Substitutions in a minibinder for the transcriptional regulator GltC

The target was GltC, a helix-turn-helix transcriptional regulator from Alphaproteobacteria; the sequence used here may represent just one domain. The binding site lay mainly on two helical stretches, far apart in sequence, that mix nonpolar side chains with several arginines. A 63-residue minibinder faced this site with its first two helices and the loop between them.

Target sequence: MDAGSFGRGEAGIVRIGIFSSLASGFLADLLRAYVAGNPSVRPDLVEGGPSEHISAVQRHQMDVTFLTGEPIADGCDRTHLWKEQVYVTLPSDHELVPRDEIFWADLRDRHFIVSEADPGPEIHEYLVKHLADLGHHPSVERHGVGRDNLMHLVAIGRGLTLTSEATTAARFPGVVYRPLSGEILPFCAIWSPQNDNPALRRLLSLARIMSKRGTSISDGRVGN

Starting binder sequence: SEEERKAMQEVINYIVDNEEDESPDFDELVELYFAVMNGDLSEEEKAKVMKRFAELLKKLYNR

Backbone model:
Amino acid sequence: MDAGSFGRGEAGIVRIGIFSSLASGFLADLLRAYVAGNPSVRPDLVEGGPSEHISAVQRHQMDVTFLTGEPIADGCDRTHLWKEQVYVTLPSDHELVPRDEIFWADLRDRHFIVSEADPGPEIHEYLVKHLADLGHHPSVERHGVGRDNLMHLVAIGRGLTLTSEATTAARFPGVVYRPLSGEILPFCAIWSPQNDNPALRRLLSLARIMSKRGTSISDGRVGN
Amino acid sequence: SEEERKAMQEVINYIVDNEEDESPDFDELVELYFAVMNGDLSEEEKAKVMKRFAELLKKLYNR
Repeated sequence: MDAGSFGRGEAGIVRIGIFSSLASGFLADLLRAYVAGNPSVRPDLVEGGPSEHISAVQRHQMDVTFLTGEPIADGCDRTHLWKEQVYVTLPSDHELVPRDEIFWADLRDRHFIVSEADPGPEIHEYLVKHLADLGHHPSVERHGVGRDNLMHLVAIGRGLTLTSEATTAARFPGVVYRPLSGEILPFCAIWSPQNDNPALRRLLSLARIMSKRGTSISDGRVGN
Repeated sequence: SEEERKAMQEVINYIVDNEEDESPDFDELVELYFAVMNGDLSEEEKAKVMKRFAELLKKLYNR
């Protein structure tokens, strides 16, 4: 370990598992503020699925992961930090585009596409769960493409998909986002209490401060 | 500037070390920190904020 700055969390590496988009929202703001205040710490971001990230946290190969839902994470601590509205992603000429919001009933006979990579499998399970509650089995096709190319497939009419609010700041030609009524995803941080990386402690403190004070901060926000 | 960088560093250090603080001065310190981080503040506005940081830290340290 390096000298006193490393021990105080002012230098080093923090390994972060992400599941949500960094295009906007809480996590993007957190990381921006953290990096600005801790310029000698390198945040090492890894996209991936919940099971892989929780396992990495348990083994101290990842310092923290940000996930939605209430996953089982033996031996880990958890704190709720923010929430995101779920959005339906539509081609810009789709019949649902004039709607201010979309309901699950509007989606029951539609074709969906998701990525093979995370979060595609989780979106697939989300669709199956909620449409099954209406007595329908969704039509879902998996594609071996990343998010950008999946949005292109939406734009050309291959199918609809779901995303969370943070992604909607990313604009793709021919794609429109519409809120899915009543669908809110809670996001939490998950970490090991046995992890004594000081850079992690500083990140979590900042996250909790941001989470607790989100309403008061919004009045002073400029830009993003 | 180097002065702004140092001020921002001192502020974030205070904030993360004093997470439990509920005073109005602490609330203002946090609010201004994020305004600098996330906003399109003019150079004049940033200079005013840097001056206010020093005032707030002095008050908070002297409690």

All structures and binding effects described here were computed, and none was measured. Each mutant was made from the running best and compared with it, beginning with the starting binder.

1. A35W replaced the binder's Ala35, a second-helix residue with no stable target contact. The calculation was indifferent, and the substitution was not kept. Tryptophan found no steady partner either, which probably explains the result, although the binder's Asn38 gained a hydrogen bond to the backbone of target Asp29.

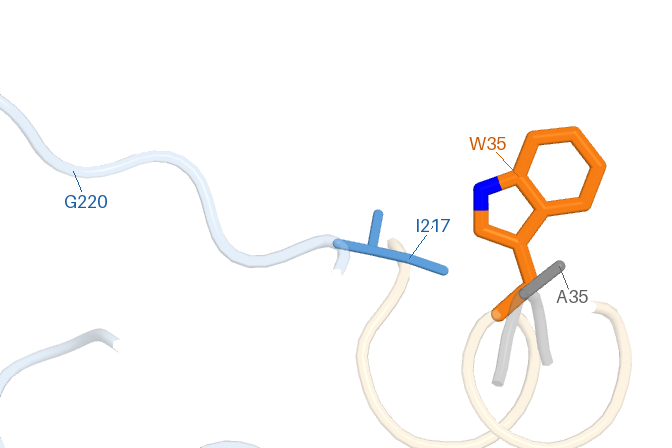
A35W is shown with the old side chain in gray, the new one in orange, and target Ile217 and Gly220 in blue. Here and below, any dashes link polar atoms that lie close in one sampled model; only those that persist from model to model count as bonds in the text.

2. In the binder's first helix, Asn13 formed a hydrogen bond with target Arg202, and N13M exchanged it for methionine. This was expected to hurt binding. Methionine only grazed Arg202, so the likely cost was the loss of a polar partner for the arginine.

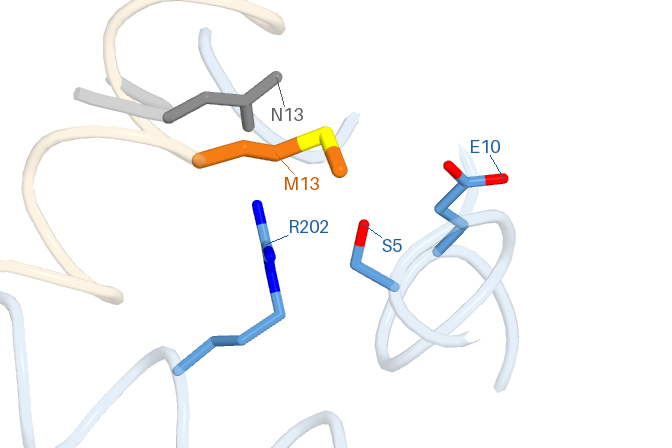
N13M is shown with target Ser5, Glu10 and Arg202.

3. N13F put an aromatic ring in place of the same hydrogen-bonding asparagine. The calculation disfavored it. Phenylalanine made only glancing contact with target Gly37, and it has no side-chain oxygen to offer Arg202. Extra nonpolar surface apparently could not replace that bond.

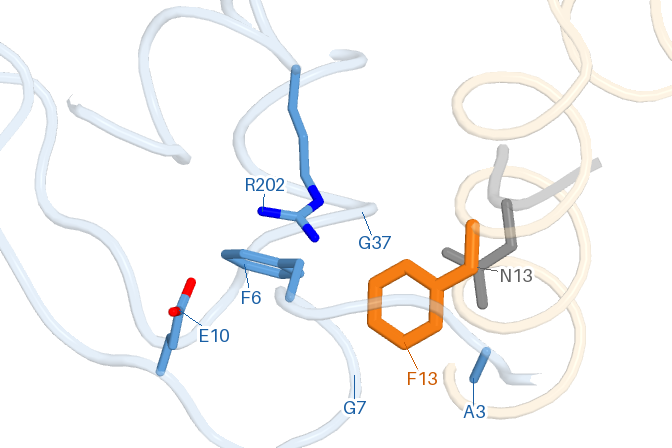
N13F is shown with target residues including Glu10, Gly37 and Arg202.

4. F26E placed an acid at the binder's Phe26, which sat in the second helix and just brushed target Arg213. The mutant was disfavored by the calculation. Glutamate did form a salt bridge with Arg213, so a new charge pair was not enough. The ring may have supported the binder's own packing, a role that glutamate would fill poorly.

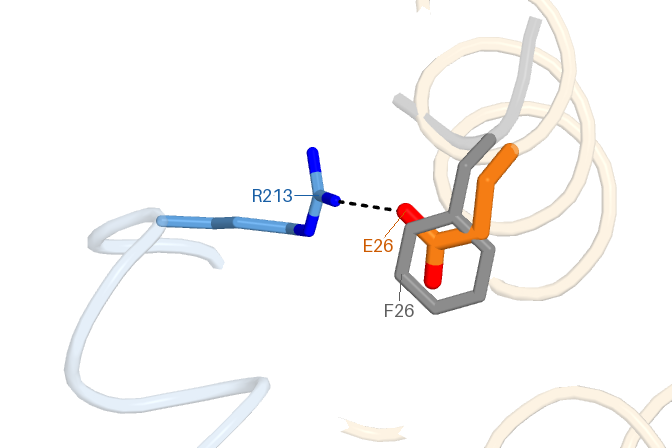
F26E is shown with target Arg213.

5. The binder's Val30 rested against target Ile209 and Arg213 from the second helix, and V30M lengthened it. The change was expected to hurt. Methionine kept both contacts, while binder Glu19 stopped packing against target Arg208 and binder Asn13 gained a hydrogen bond to target Glu10. Compact valine may fit here with less disturbance than a long, flexible chain.

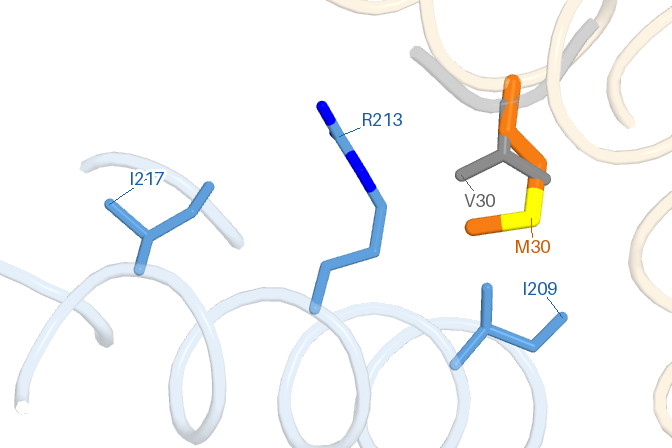
V30M is shown with target Ile209, Arg213 and Ile217.

6. Q9L swapped the binder's first-helix Gln9, in light contact with target Gly37 and Pro39, for leucine. The calculation strongly disfavored this mutant, and the starting binder remained the running best. No reliable bound arrangement emerged, and glutamine's sparse contacts did not explain so large an effect.

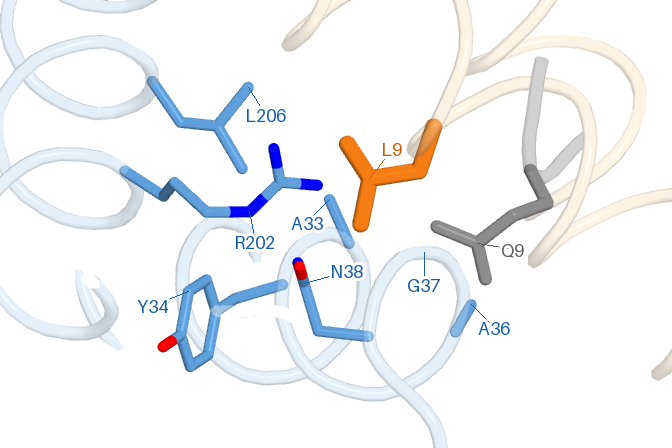
Q9L is laid onto the earlier design's pose, with target residues including Tyr34, Gly37 and Asn38.

7. N38L introduced leucine at the binder's second-helix Asn38, which skimmed target Asp29, Arg32, Gly223 and Asn224. This was expected to help, and the mutant became the running best. Leucine settled against Asp29 and Arg32. Even charged residues have nonpolar carbons in their side chains, and these probably gave it a surface to cover.

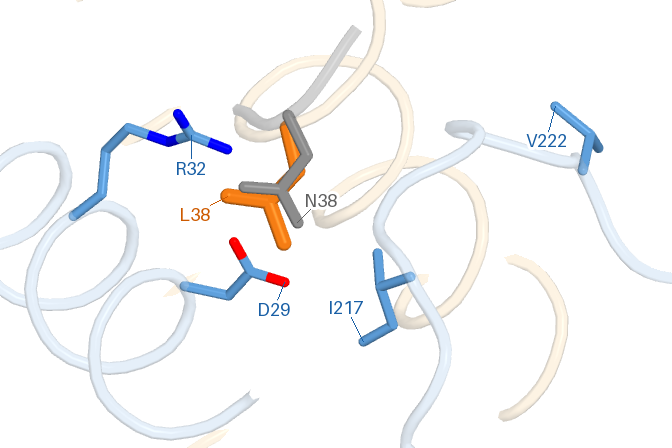
N38L is shown with target Asp29, Arg32, Ile217 and Val222.

8. With N38L in place, N13D gave a negative charge to the binder position that hydrogen-bonded to target Arg202. Predicted binding was about the same, so asparagine stayed. Aspartate formed a salt bridge with Arg202 and lay against target Arg8. Together with the methionine and phenylalanine mutants, this suggested that the position needed a polar partner for arginine, charged or not.

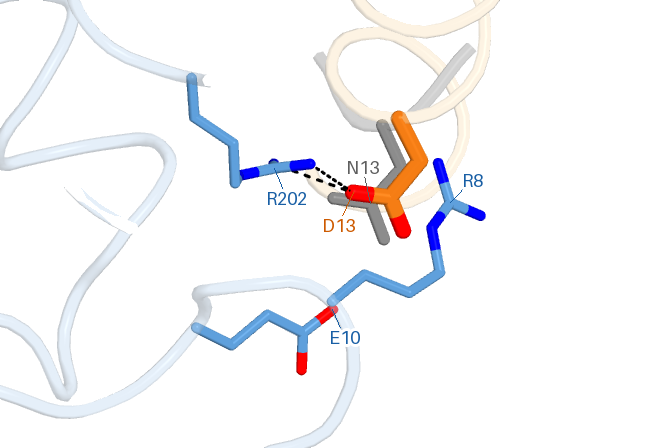
N13D is shown with target Arg8, Glu10 and Arg202.

9. Asp27, in the binder's second helix, leaned on target Arg213 and formed a salt bridge with it; D27V made it valine. The calculation neither favored nor disfavored the change, and it was set aside. Valine had no lasting target contact. The bridge apparently contributed little, as is common for charge pairs exposed to water.

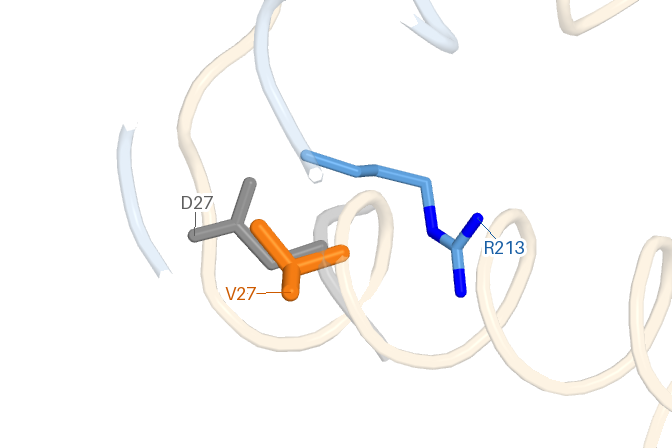
D27V is shown with target Arg213.

10. E19K reversed the charge of Glu19, a binder loop residue that lay against target Ser205, Arg208 and Ile209, with a hydrogen bond to the serine and a salt bridge to the arginine. The reversal was expected to hurt. Lysine still touched Ser205 and Ile209 but made neither polar interaction. Binder Val16 also lost its backbone hydrogen bond to Ser205, and binder Val30 its contact with target Arg213. A positive charge probably sat poorly beside Arg208.

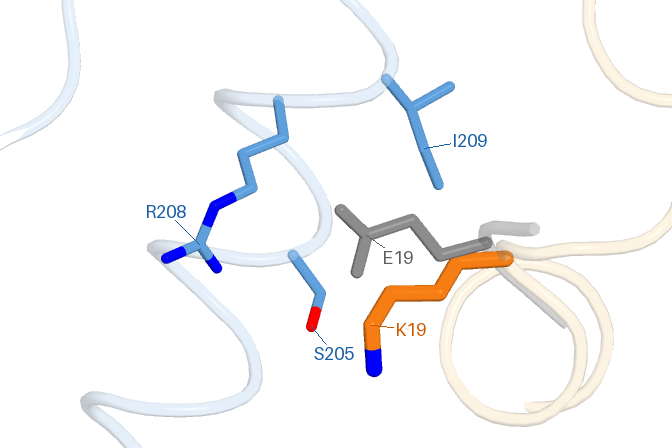
E19K is shown with target Ser205, Arg208 and Ile209.

11. V16L enlarged the binder's first-helix Val16, which contacted target Arg202 and Ser205 and shared a backbone hydrogen bond with the latter. The mutant came out about level in the calculation and was not retained. Leucine touched both residues and reached target Leu206, but the hydrogen bond disappeared, as did one from binder Tyr33 to the backbone of target Ala33. Gains and losses may have canceled.

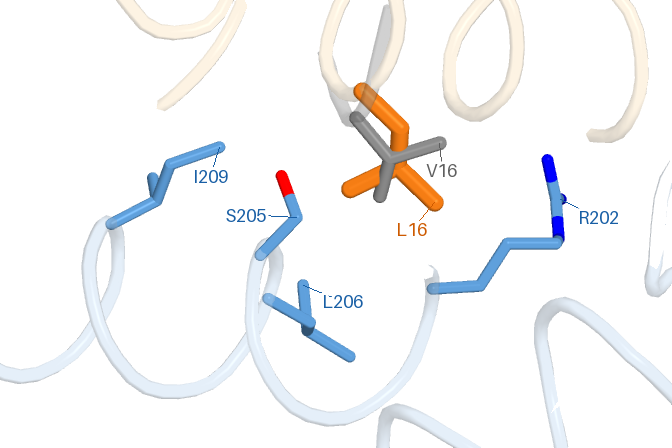
V16L is shown with target Arg202, Ser205, Leu206 and Ile209.

12. A35G removed the methyl group of the binder's Ala35, which in the running best grazed target Gly220. Little change in binding was expected, and alanine was kept. Glycine made no steady contact. Target Arg213 gained a contact with binder Phe34 but lost its salt bridge to binder Asp27 and its packing with binder Val30. With both tryptophan and glycine tolerated, position 35 seemed peripheral.

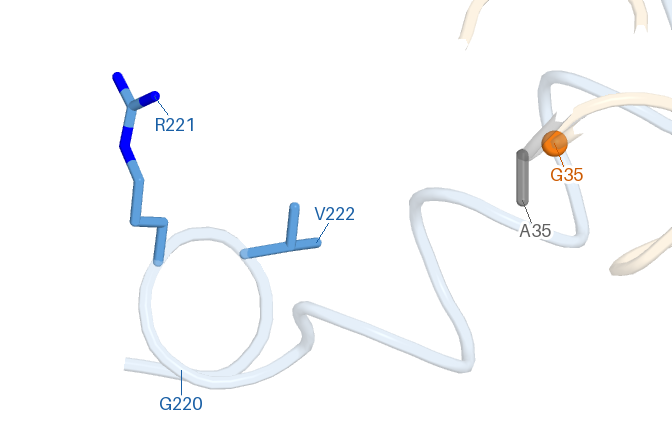
A35G is shown with target Gly220, Arg221 and Val222.

13. L32D put aspartate at the binder's Leu32, a second-helix residue without a consistent target contact. This was expected to hurt badly. The mutant could not be placed on the target with confidence, and interface contacts offered no explanation. Leucine may have stabilized the binder's fold, where aspartate would be costly to bury and less suited to a helix.

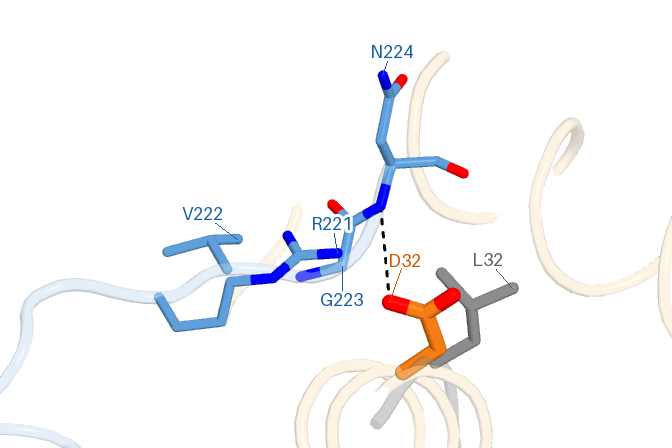
L32D is shown with target Arg221, Val222, Gly223 and Asn224.

14. Gly39, in the loop after the binder's second helix, had no regular partner on the target, and G39T gave it a side chain. The calculation showed no clear preference, leaving the running best unchanged. Threonine likewise found no partner, though binder Phe26 came to rest on target Arg213. Position 39 probably lay outside the working interface.

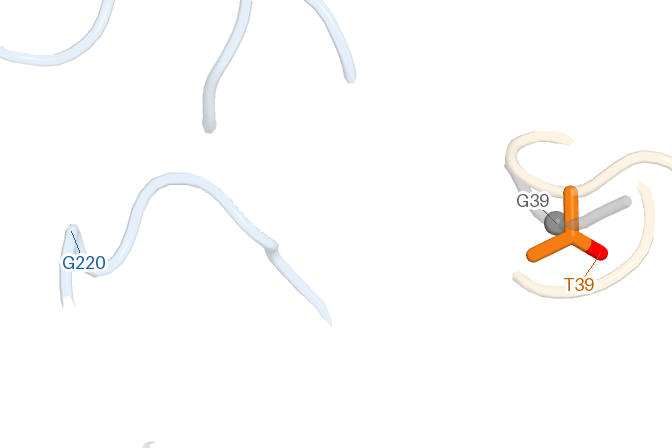
G39T is shown with target Gly220.

15. F34L reduced the size of the binder's second-helix Phe34, whose ring met target Ala33, Leu206 and Met210. The calculation favored the substitution, and it joined N38L in the running best. Leucine kept only the Met210 contact, while binder Tyr33 gained a hydrogen bond to the backbone of target Gly37. The smaller side chain may have let its neighbor sit better.

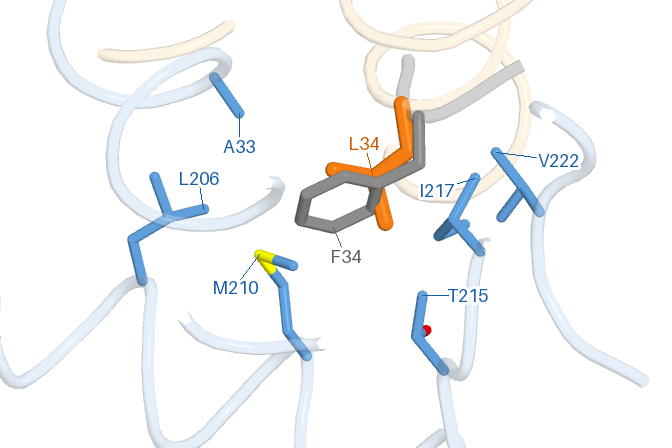
F34L is shown with target residues including Ala33, Leu206 and Met210.

16. The binder's Ile12 touched target Gly37 and Leu206 from the first helix, and I12F replaced it with phenylalanine. This was expected to help greatly and was carried forward. The ring kept both contacts and added target Tyr34, Asn38 and Arg202, probably filling space between the site's two helical stretches. Binder Gln9 now packed against target Pro39 and binder Val16 against target Leu206, although binder Asn13 lost a hydrogen bond to target Glu10.

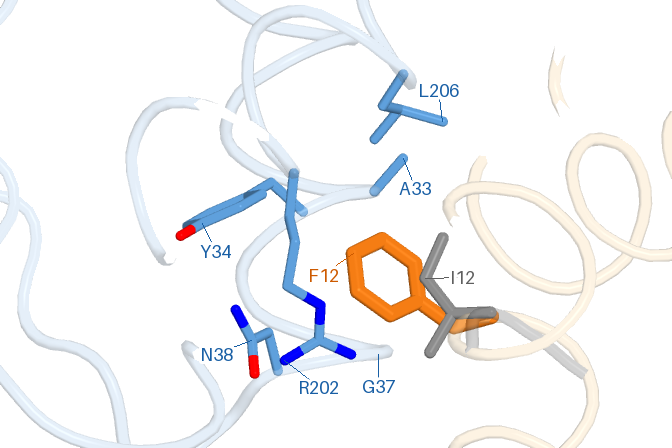
I12F is shown with target residues including Tyr34, Gly37, Asn38, Arg202 and Leu206.

17. M37A shortened the binder's second-helix Met37, which lay across target Ala33 and Ala36. Favored by the calculation, this mutant became the running best. Alanine retained only the Ala33 contact, and binder Tyr33 gained packing against target Gly37. The target's side chains are small here, so a short partner may have allowed the helices to approach more closely.

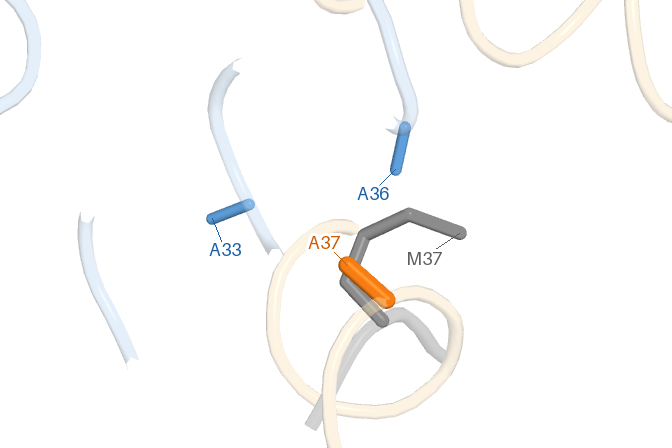
M37A is shown with target Ala33 and Ala36.

The best design overall carried I12F/F34L/M37A/N38L. The calculation strongly favored it over the starting binder, and its interface was predicted with confidence.

Final binder sequence: SEEERKAMQEVFNYIVDNEEDESPDFDELVELYLAVALGDLSEEEKAKVMKRFAELLKKLYNR

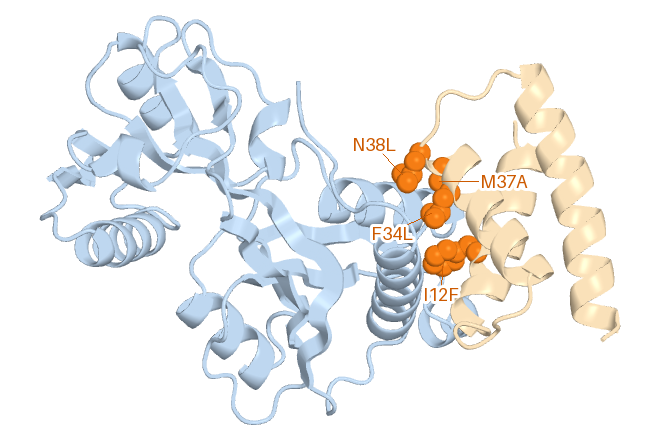
The final complex is shown with the target in pale blue, the binder in pale orange, and side chains that differ from the start as orange spheres.

Against this target, the predictions favored an aromatic ring at binder position 12, spanning target Tyr34, Gly37 and Leu206. Along the binder's second helix they preferred modest nonpolar side chains: valine at 30 against target Ile209 and Arg213, leucine at 34 against target Met210, alanine at 37 against target Ala33, and leucine at 38 against target Asp29 and Arg32. Binder Tyr33 hydrogen-bonded to the target backbone but was never varied, and position 16 accepted valine or leucine.

For polar contacts, the predictions favored asparagine or aspartate at binder position 13, facing target Arg202, and glutamate at 19, facing target Ser205 and Arg208. They argued against large nonpolar residues at 13, lysine at 19, methionine at 30 and glutamate at 26. Most strongly disfavored were leucine at 9 and aspartate at 32, so a position with little target contact was not necessarily free to change.